Notes on a 78-residue minibinder for an ascorbate-specific PTS system EIIA component

The target is the ascorbate-specific PTS system EIIA component from Oscillospiraceae; the chain used here may be one domain of it.

Target sequence: MLRDLIKQERCVFHEGFERWEDALAAGVEPLVRCGAVDQAYGDKIVEAVRAYGPYIVICPDVCLPHASAKELVHQTAVSLMICRKSVAFSGDPAERARLFFSVAAVDEDAHLENLQAIMALVEREEVIAALCQAKTPEDLCELTERFGI

Starting binder sequence, the first parent: DKEIARIAFLRSFKRALILRRRLLEKGIISKKQSYKLVYRAFDRIVERFPSLTAKIIDSDENRFVVEIEGRRFEFDLN

This is the structural model for those sequences.
Amino acid sequence: MLRDLIKQERCVFHEGFERWEDALAAGVEPLVRCGAVDQAYGDKIVEAVRAYGPYIVICPDVCLPHASAKELVHQTAVSLMICRKSVAFSGDPAERARLFFSVAAVDEDAHLENLQAIMALVEREEVIAALCQAKTPEDLCELTERFGI
Amino acid sequence: DKEIARIAFLRSFKRALILRRRLLEKGIISKKQSYKLVYRAFDRIVERFPSLTAKIIDSDENRFVVEIEGRRFEFDLN
Repeated sequence: MLRDLIKQERCVFHEGFERWEDALAAGVEPLVRCGAVDQAYGDKIVEAVRAYGPYIVICPDVCLPHASAKELVHQTAVSLMICRKSVAFSGDPAERARLFFSVAAVDEDAHLENLQAIMALVEREEVIAALCQAKTPEDLCELTERFGI
Repeated sequence: DKEIARIAFLRSFKRALILRRRLLEKGIISKKQSYKLVYRAFDRIVERFPSLTAKIIDSDENRFVVEIEGRRFEFDLN
């Protein structure tokens, strides 16, 4: 997965965000740029987090921005945003993220394939830590070699 | 050393099961998708540890039993 994201230019880097809404919009931007989703897809993700809480935070430092908005999704795609400073979704320290895996899928099988590929990365704490320290696409290339990802 | 590899295998698999449970609890996946992710995680981790003989002994929606180097390990999926 990571090698493909690098080749597709779907890895972006930010210092951080004071507002998680701005983080979600920035994280989705590579998917908007490539035509995988409409610009409103980020708004649907924000709406879902407001309605259900930050359910997208799946473990320390990692979130999976996505929404049930099939009409806004045109291609199955993933993008990765890495924030140098963690972004708070609430006052709960468990509801913060540095890695934003924005996900769009055209069907349920594609969604499952995306999730299993992301799980392959984030099930390894050493990979999460290394991703959080990456500052450039070249740093990510080195990680693909080091971890075979 | 197979003992070190088995410990690392189990650590990775347990973490995958924790992530899968979180996805299920948060409504990101269905129970059927959760069940598929457990199998895919096992197969993925087996590939990372080619020195280990590992296989699925039994499984259903509630439990997953694996054998690694002749030793059995059972995981509650609920």

Everything below, structures and outcomes alike, is computed by a structure prediction model rather than measured, and real binding may differ.

The first candidate carries the substitutions R15E and L37F. It underperforms the parent in silico, so the parent stays. R15 sits on helix 1, where its side chain hydrogen-bonds the backbone of the target's V122 and E123 and forms a salt bridge with the target's E125. E15 keeps only a faint contact with E123. An acid facing two target acids is probably unfavorable. On helix 2, F37 still covers the target's L112, Q116 and M119, as L37 did, so the contacts give no clear sign of harm there. The pair was tested together, and the blame cannot be divided.

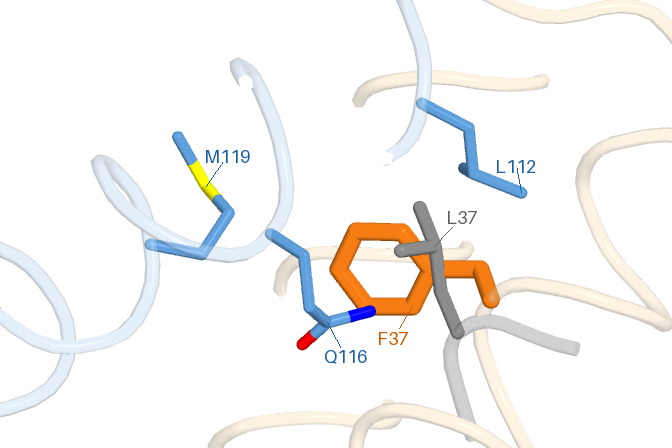
L37F on the binder, with the old side chain in gray, the new one in orange and the target's L112, Q116 and M119 in blue. Throughout, dashed lines are the polar contacts of just the one model drawn; some don't hold up in repeat predictions, and the text doesn't count them.

The next candidate combines R15A, R22A, I28T and L37R. Predicted affinity falls a long way, and the parent is kept. In the parent, R15 reaches the target's V122, E123 and E125, R22 hydrogen-bonds the backbone of the target's I58, I28 lies against the target's Y55, H66 and L115, and L37 covers L112, Q116 and M119. The model no longer settles on a binding arrangement, so there are no new contacts to read. One likely factor is L37R, which sets a charge among partly greasy target residues, but four changes at once leave the cause open.

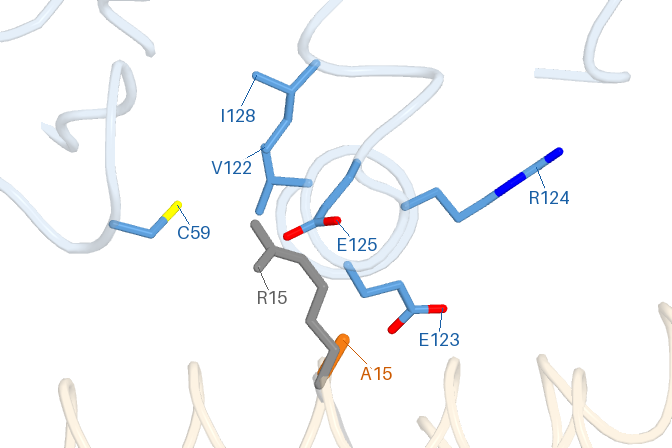
R15A laid onto the earlier design's pose, with the target's C59, V122, E123, R124, E125 and I128.

L23K and K36M come next. This candidate is predicted to impair binding severely, and neither substitution is carried forward. L23, on helix 1, nestles against the target's I58 and M119; K36, on helix 2, rests on the target's L112. Again the model finds no dependable placement for the binder. Putting a charged lysine where leucine met two hydrophobic target residues is a plausible reason, though K36M came along with it and its share is unknown.

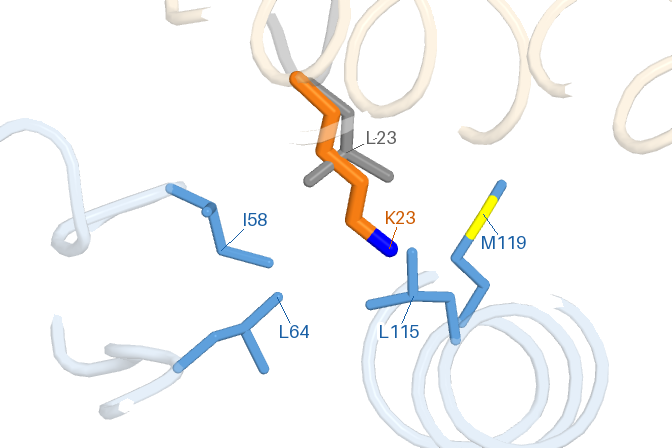
L23K laid onto the earlier design's pose, with the target's I58, L64, L115 and M119.

I28T and R48Q are then tried on the same parent. Computed binding goes down sharply, and the parent remains. I28 lies in the loop between the helices, touching the target's Y55, H66 and L115. T28 keeps H66 and L115 and gains a hydrogen bond from its own backbone to H111, but loses Y55. At the end of helix 2, R48 had a salt bridge with the target's E123, and Q48 hardly meets that residue. The loss of a positive charge beside an acid may matter here, as may the smaller, more polar loop residue; the two are not separated.

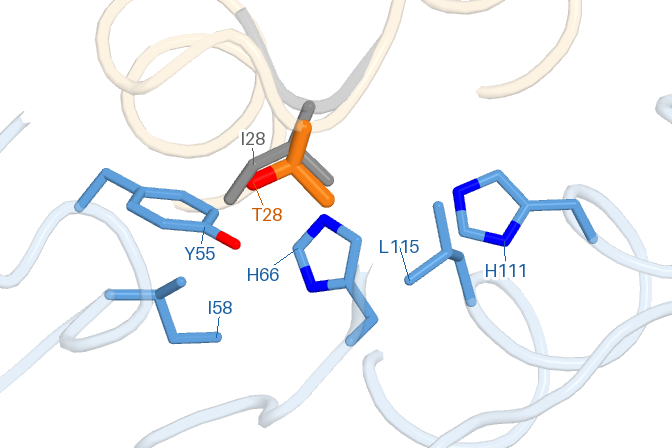
I28T in the loop, with the target's Y55, I58, H66, H111 and L115.

L19D and R40H follow. The candidate underperforms in silico, and the parent stands. On helix 1, L19 contacts the target's C59, V122 and E123, whereas D19 touches only M119. On helix 2, R40 had a salt bridge with the target's E113 and lay over Q116; H40 turns to D109 instead. The whole binder shifts, and R15 loses its salt bridge with E125. An acidic side chain is probably a poor replacement for leucine beside C59 and V122, but the shift blurs the role of each substitution.

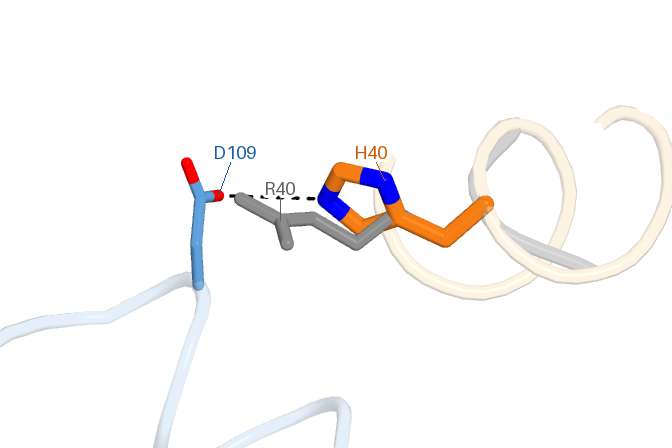
R40H, with the old binder laid onto the new pose and the target's D109 shown.

S12R and K26N, both on helix 1, make up the following candidate. It outperforms the parent in silico, and both substitutions are carried forward. S12 had no steady target contact; R12 forms a salt bridge with the target's E123, although it also sits near the like-charged R124. K26 packed against Y55 and I58 and hydrogen-bonded the backbone of V57. N26 gives up I58 but bonds to the backbone of both Y55 and V57. The short polar side chain seems to suit this exposed backbone. Salt bridges from R40 to E113 and from R48 to E123 disappear, so the gain is not a simple tally, and it belongs to the pair.

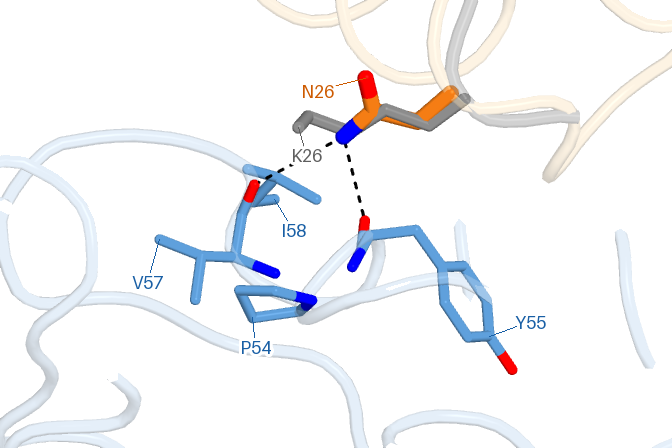
K26N on helix 1, with the target's P54, Y55, V57 and I58.

On this new parent, the next candidate brings L19I, L23M, K36E and N62E. Predicted affinity rises, and all four are kept. I19 trades contact with the target's E123 for I58 while holding C59 and V122. M23 stays on I58, and E36 stays on L112. Residue 62, in a loop, has no steady target contact before or after. Elsewhere, R40 regains its salt bridge with E113. The hydrophobic character at 19 and 23 is preserved, which probably helps the fit, but the contacts do not show which of the four substitutions matters.

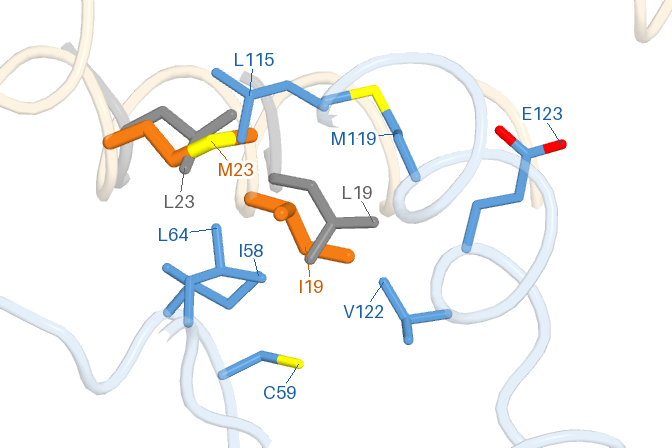
L19I and L23M on helix 1, with the target's I58, C59, L64, L115, M119, V122 and E123.

R15Q and Q33S are tested next. The predicted affinity is about level with the parent's, and the parent is retained. Q15 drops the backbone hydrogen bonds and the salt bridge with E125, keeping only packing against the target's E123. Meanwhile R11 picks up a salt bridge with E125, which may offset part of the loss. On helix 2, Q33 lay on the target's L112, while S33 hydrogen-bonds E108 instead.

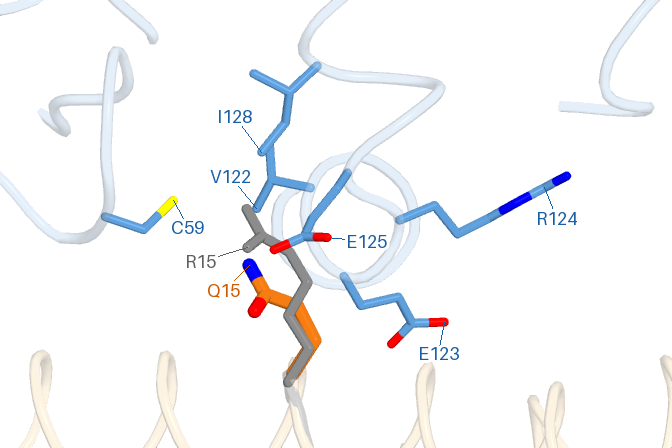
R15Q on helix 1, with the target's C59, V122, E123, R124, E125 and I128.

R22N and A41N form another pair. This candidate is predicted to impair binding, and it is set aside. R22, on helix 1, packs against the target's I58; N22 hydrogen-bonds that residue's backbone instead. On helix 2, residue 41 has only slight target contact in either form. The shorter N22 may cover I58 less well. R40 also loses its salt bridge with E113, and the effects of the two substitutions cannot be told apart.

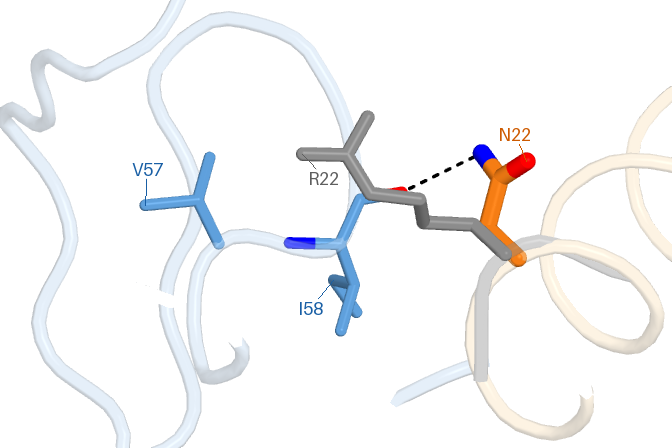
R22N on helix 1, with the target's V57 and I58.

A broader candidate takes R20S, I28T, R40K and R44Y. Computed binding goes down by a large margin, and none of the four is kept. Residue 20 grazes the target's M119 in both forms. T28 loses Y55 and keeps H66. K40 holds its packing on L112 and Q116 but not the salt bridge with E113. Y44 still covers the target's A120 and E123, yet it has no positive charge to pair with E123, a likely weakness. The candidate does not show which substitution costs most.

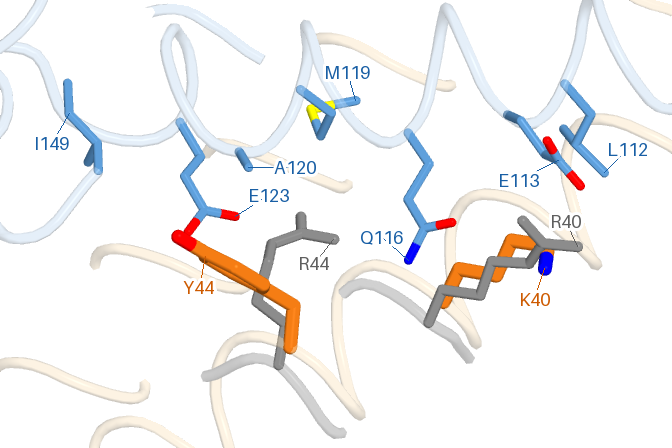
R44Y and R40K on helix 2, with the target's L112, E113, Q116, M119, A120, E123 and I149.

L37I and V38A are neighbors on helix 2. Together they are predicted to improve binding, and the pair joins the parent. I37 keeps the target's L112, Q116 and M119 and lets go of L115. Position 38 has no steady target contact with either residue. I19 gains contact with M119, and the backbone of E36 now hydrogen-bonds Q116. Isoleucine keeps position 37 hydrophobic, which suits L112 and M119, but the contacts do not fully explain the gain or separate it from V38A.

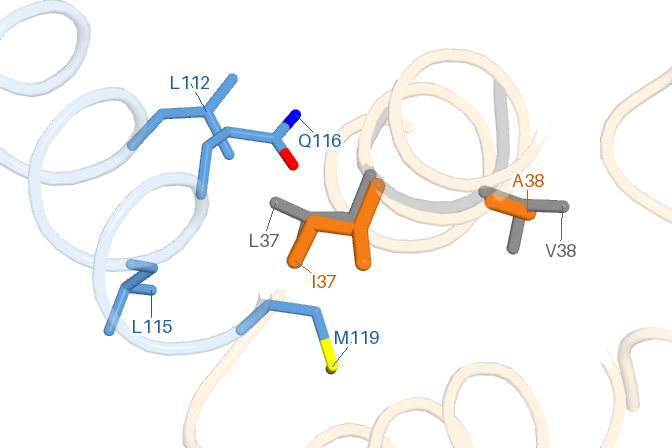
L37I and V38A on helix 2, with the target's L112, L115, Q116 and M119.

The candidate with K14R and R40S comes out roughly even with its parent in silico, so the parent is unchanged. Position 14, on helix 1, has no steady target contact. At position 40, serine keeps packing against the target's Q116 but has no charge to pair with E113. That salt bridge therefore appears to contribute little here, or its loss is offset elsewhere.

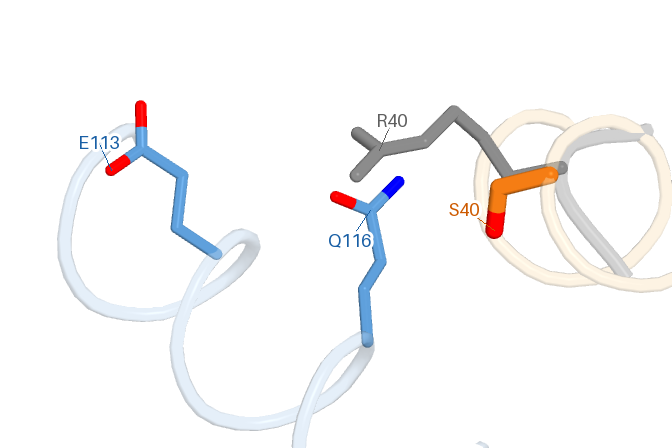
R40S on helix 2, with the target's E113 and Q116.

L17I and R44H are next. Predicted affinity falls, and the parent is kept. L17, on helix 1, does not steadily touch the target, nor does I17. On helix 2, R44 packs on the target's A120 and pairs with E123, while H44 retains only A120. Histidine is mostly uncharged at neutral pH, so a weaker attraction to E123 is a reasonable inference, although L17I is present too.

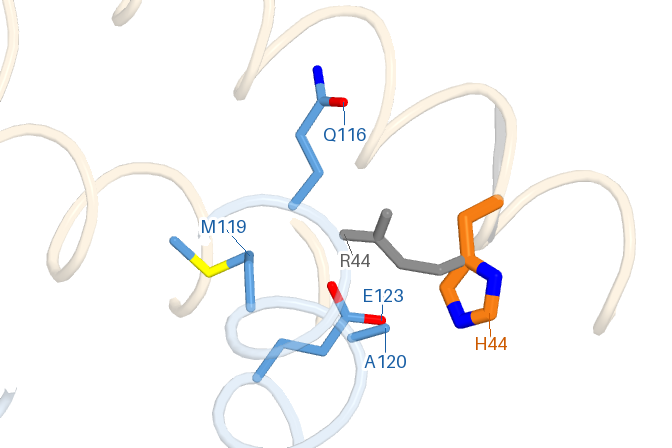
R44H on helix 2, with the target's Q116, M119, A120 and E123.

M23Q and E36L are then introduced together. The candidate underperforms by a wide margin in silico, and both are dropped. The listed contacts hardly change: Q23 still packs on the target's I58, and L36 still packs on L112 with its backbone hydrogen bond to Q116. Only I45's contact with E123 is lost. Contacts alone therefore do not account for so large a drop. A polar glutamine against I58 is one possible cost, but E36L may be as much to blame.

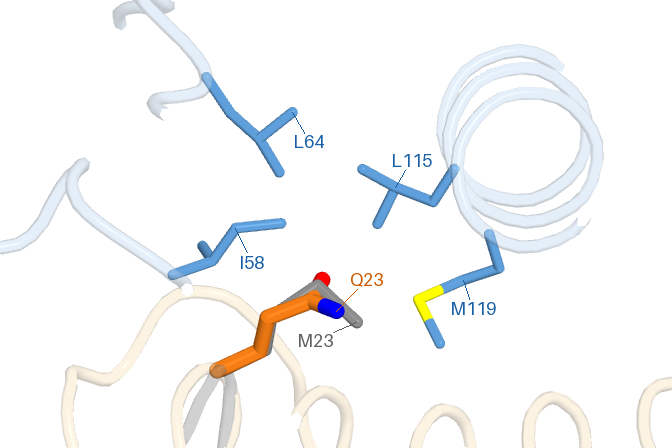
M23Q on helix 1, with the target's I58, L64, L115 and M119.

N26K and R44T make the next pair, the first of them restoring the starting residue. Computed binding goes down, and N26 and R44 remain. K26 still lies on the target's Y55 but lacks the two backbone hydrogen bonds that N26 makes. T44 has only slight contact with A120 and E123 and cannot form the salt bridge. Losing polar or charged partners at both places plausibly weakens the interface, in shares that stay unknown.

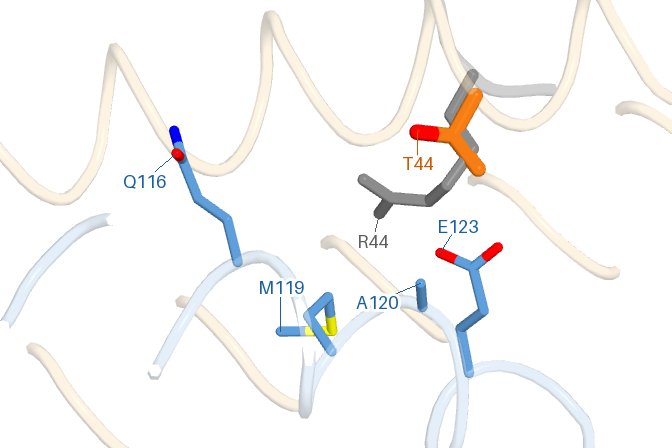
R44T on helix 2, with the target's Q116, M119, A120 and E123.

A8E, I19V, R40D and S51Q are tried as a set. The predicted affinity barely moves, and the parent holds its place. E8, on helix 1, comes near the like-charged E126 of the target. V19 keeps I58, C59 and M119 but loses V122, in line with its smaller size. D40 still packs on Q116 without the salt bridge to E113. Residue 51, in a loop, has no steady target contact. Any gains and losses among the four may cancel.

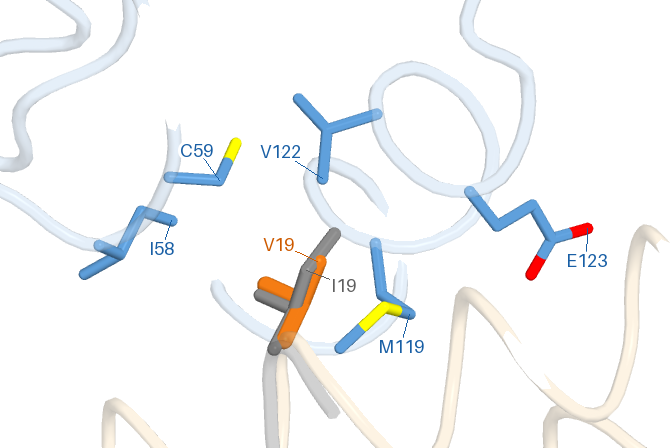
I19V on helix 1, with the target's I58, C59, M119, V122 and E123.

R12N, I19F, M23L and I28V go in together. This candidate is predicted to bind about as well as the parent, which is not replaced. N12 has only slight contact with the target's E123 and R124. F19 keeps I58, M119 and V122 and exchanges C59 for I118. L23 moves from I58 to L115, and V28 keeps H66 but not Y55. The last three substitutions all stay hydrophobic, which may be why the change is tolerated. R48 also gains a salt bridge with E123, a possible offset for the one R12 loses.

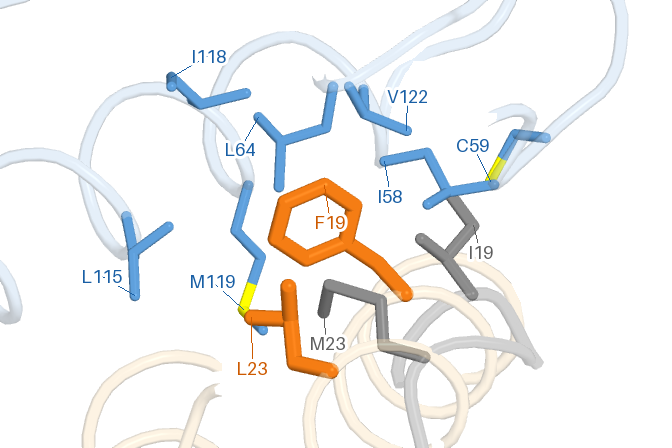
I19F and M23L on helix 1, with the target's I58, C59, L64, L115, I118, M119 and V122.

The overall best is therefore the parent that has stood since L37I and V38A. It differs from the starting design by S12R, L19I, L23M, K26N, K36E, L37I, V38A and N62E, and its predicted affinity is far higher.

Final binder sequence: DKEIARIAFLRRFKRALIIRRRMLENGIISKKQSYEIAYRAFDRIVERFPSLTAKIIDSDEERFVVEIEGRRFEFDLN

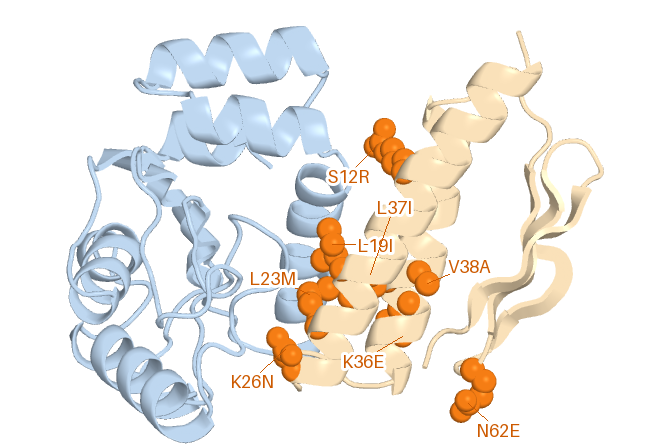
The whole final complex, with the target in pale blue, the binder in pale orange and the side chains that differ from the start as orange spheres.

Taken together, the predictions favor a binder with a hydrophobic core and positive charge around it. Positions 19, 23 and 37 face the target's I58, C59, L112, M119 and V122, and call for medium-sized hydrophobic side chains. Isoleucine, valine and phenylalanine all appear in workable candidates at 19; methionine and leucine do at 23. Charged or polar residues at these three positions occur only in candidates that fare worse. Loop position 28, near Y55 and H66, likewise favors isoleucine or valine, since threonine appears only in sharply weaker sets.

Near the target's E123 and E125, positive charge is the safer choice. R44 is the clearest case, as tyrosine, histidine and threonine all accompany losses. At 15, glutamine is tolerated but glutamate is best avoided. Asparagine at 26 suits the backbone of Y55 and V57, and arginine at 22 looks better than alanine or asparagine. Position 40 is more forgiving, since serine and aspartate both hold level. At 36, glutamate sits in the best design, while methionine and leucine appear only in much weaker ones. Most of these substitutions were tested in company, so each preference is a lead to test singly, not a settled rule.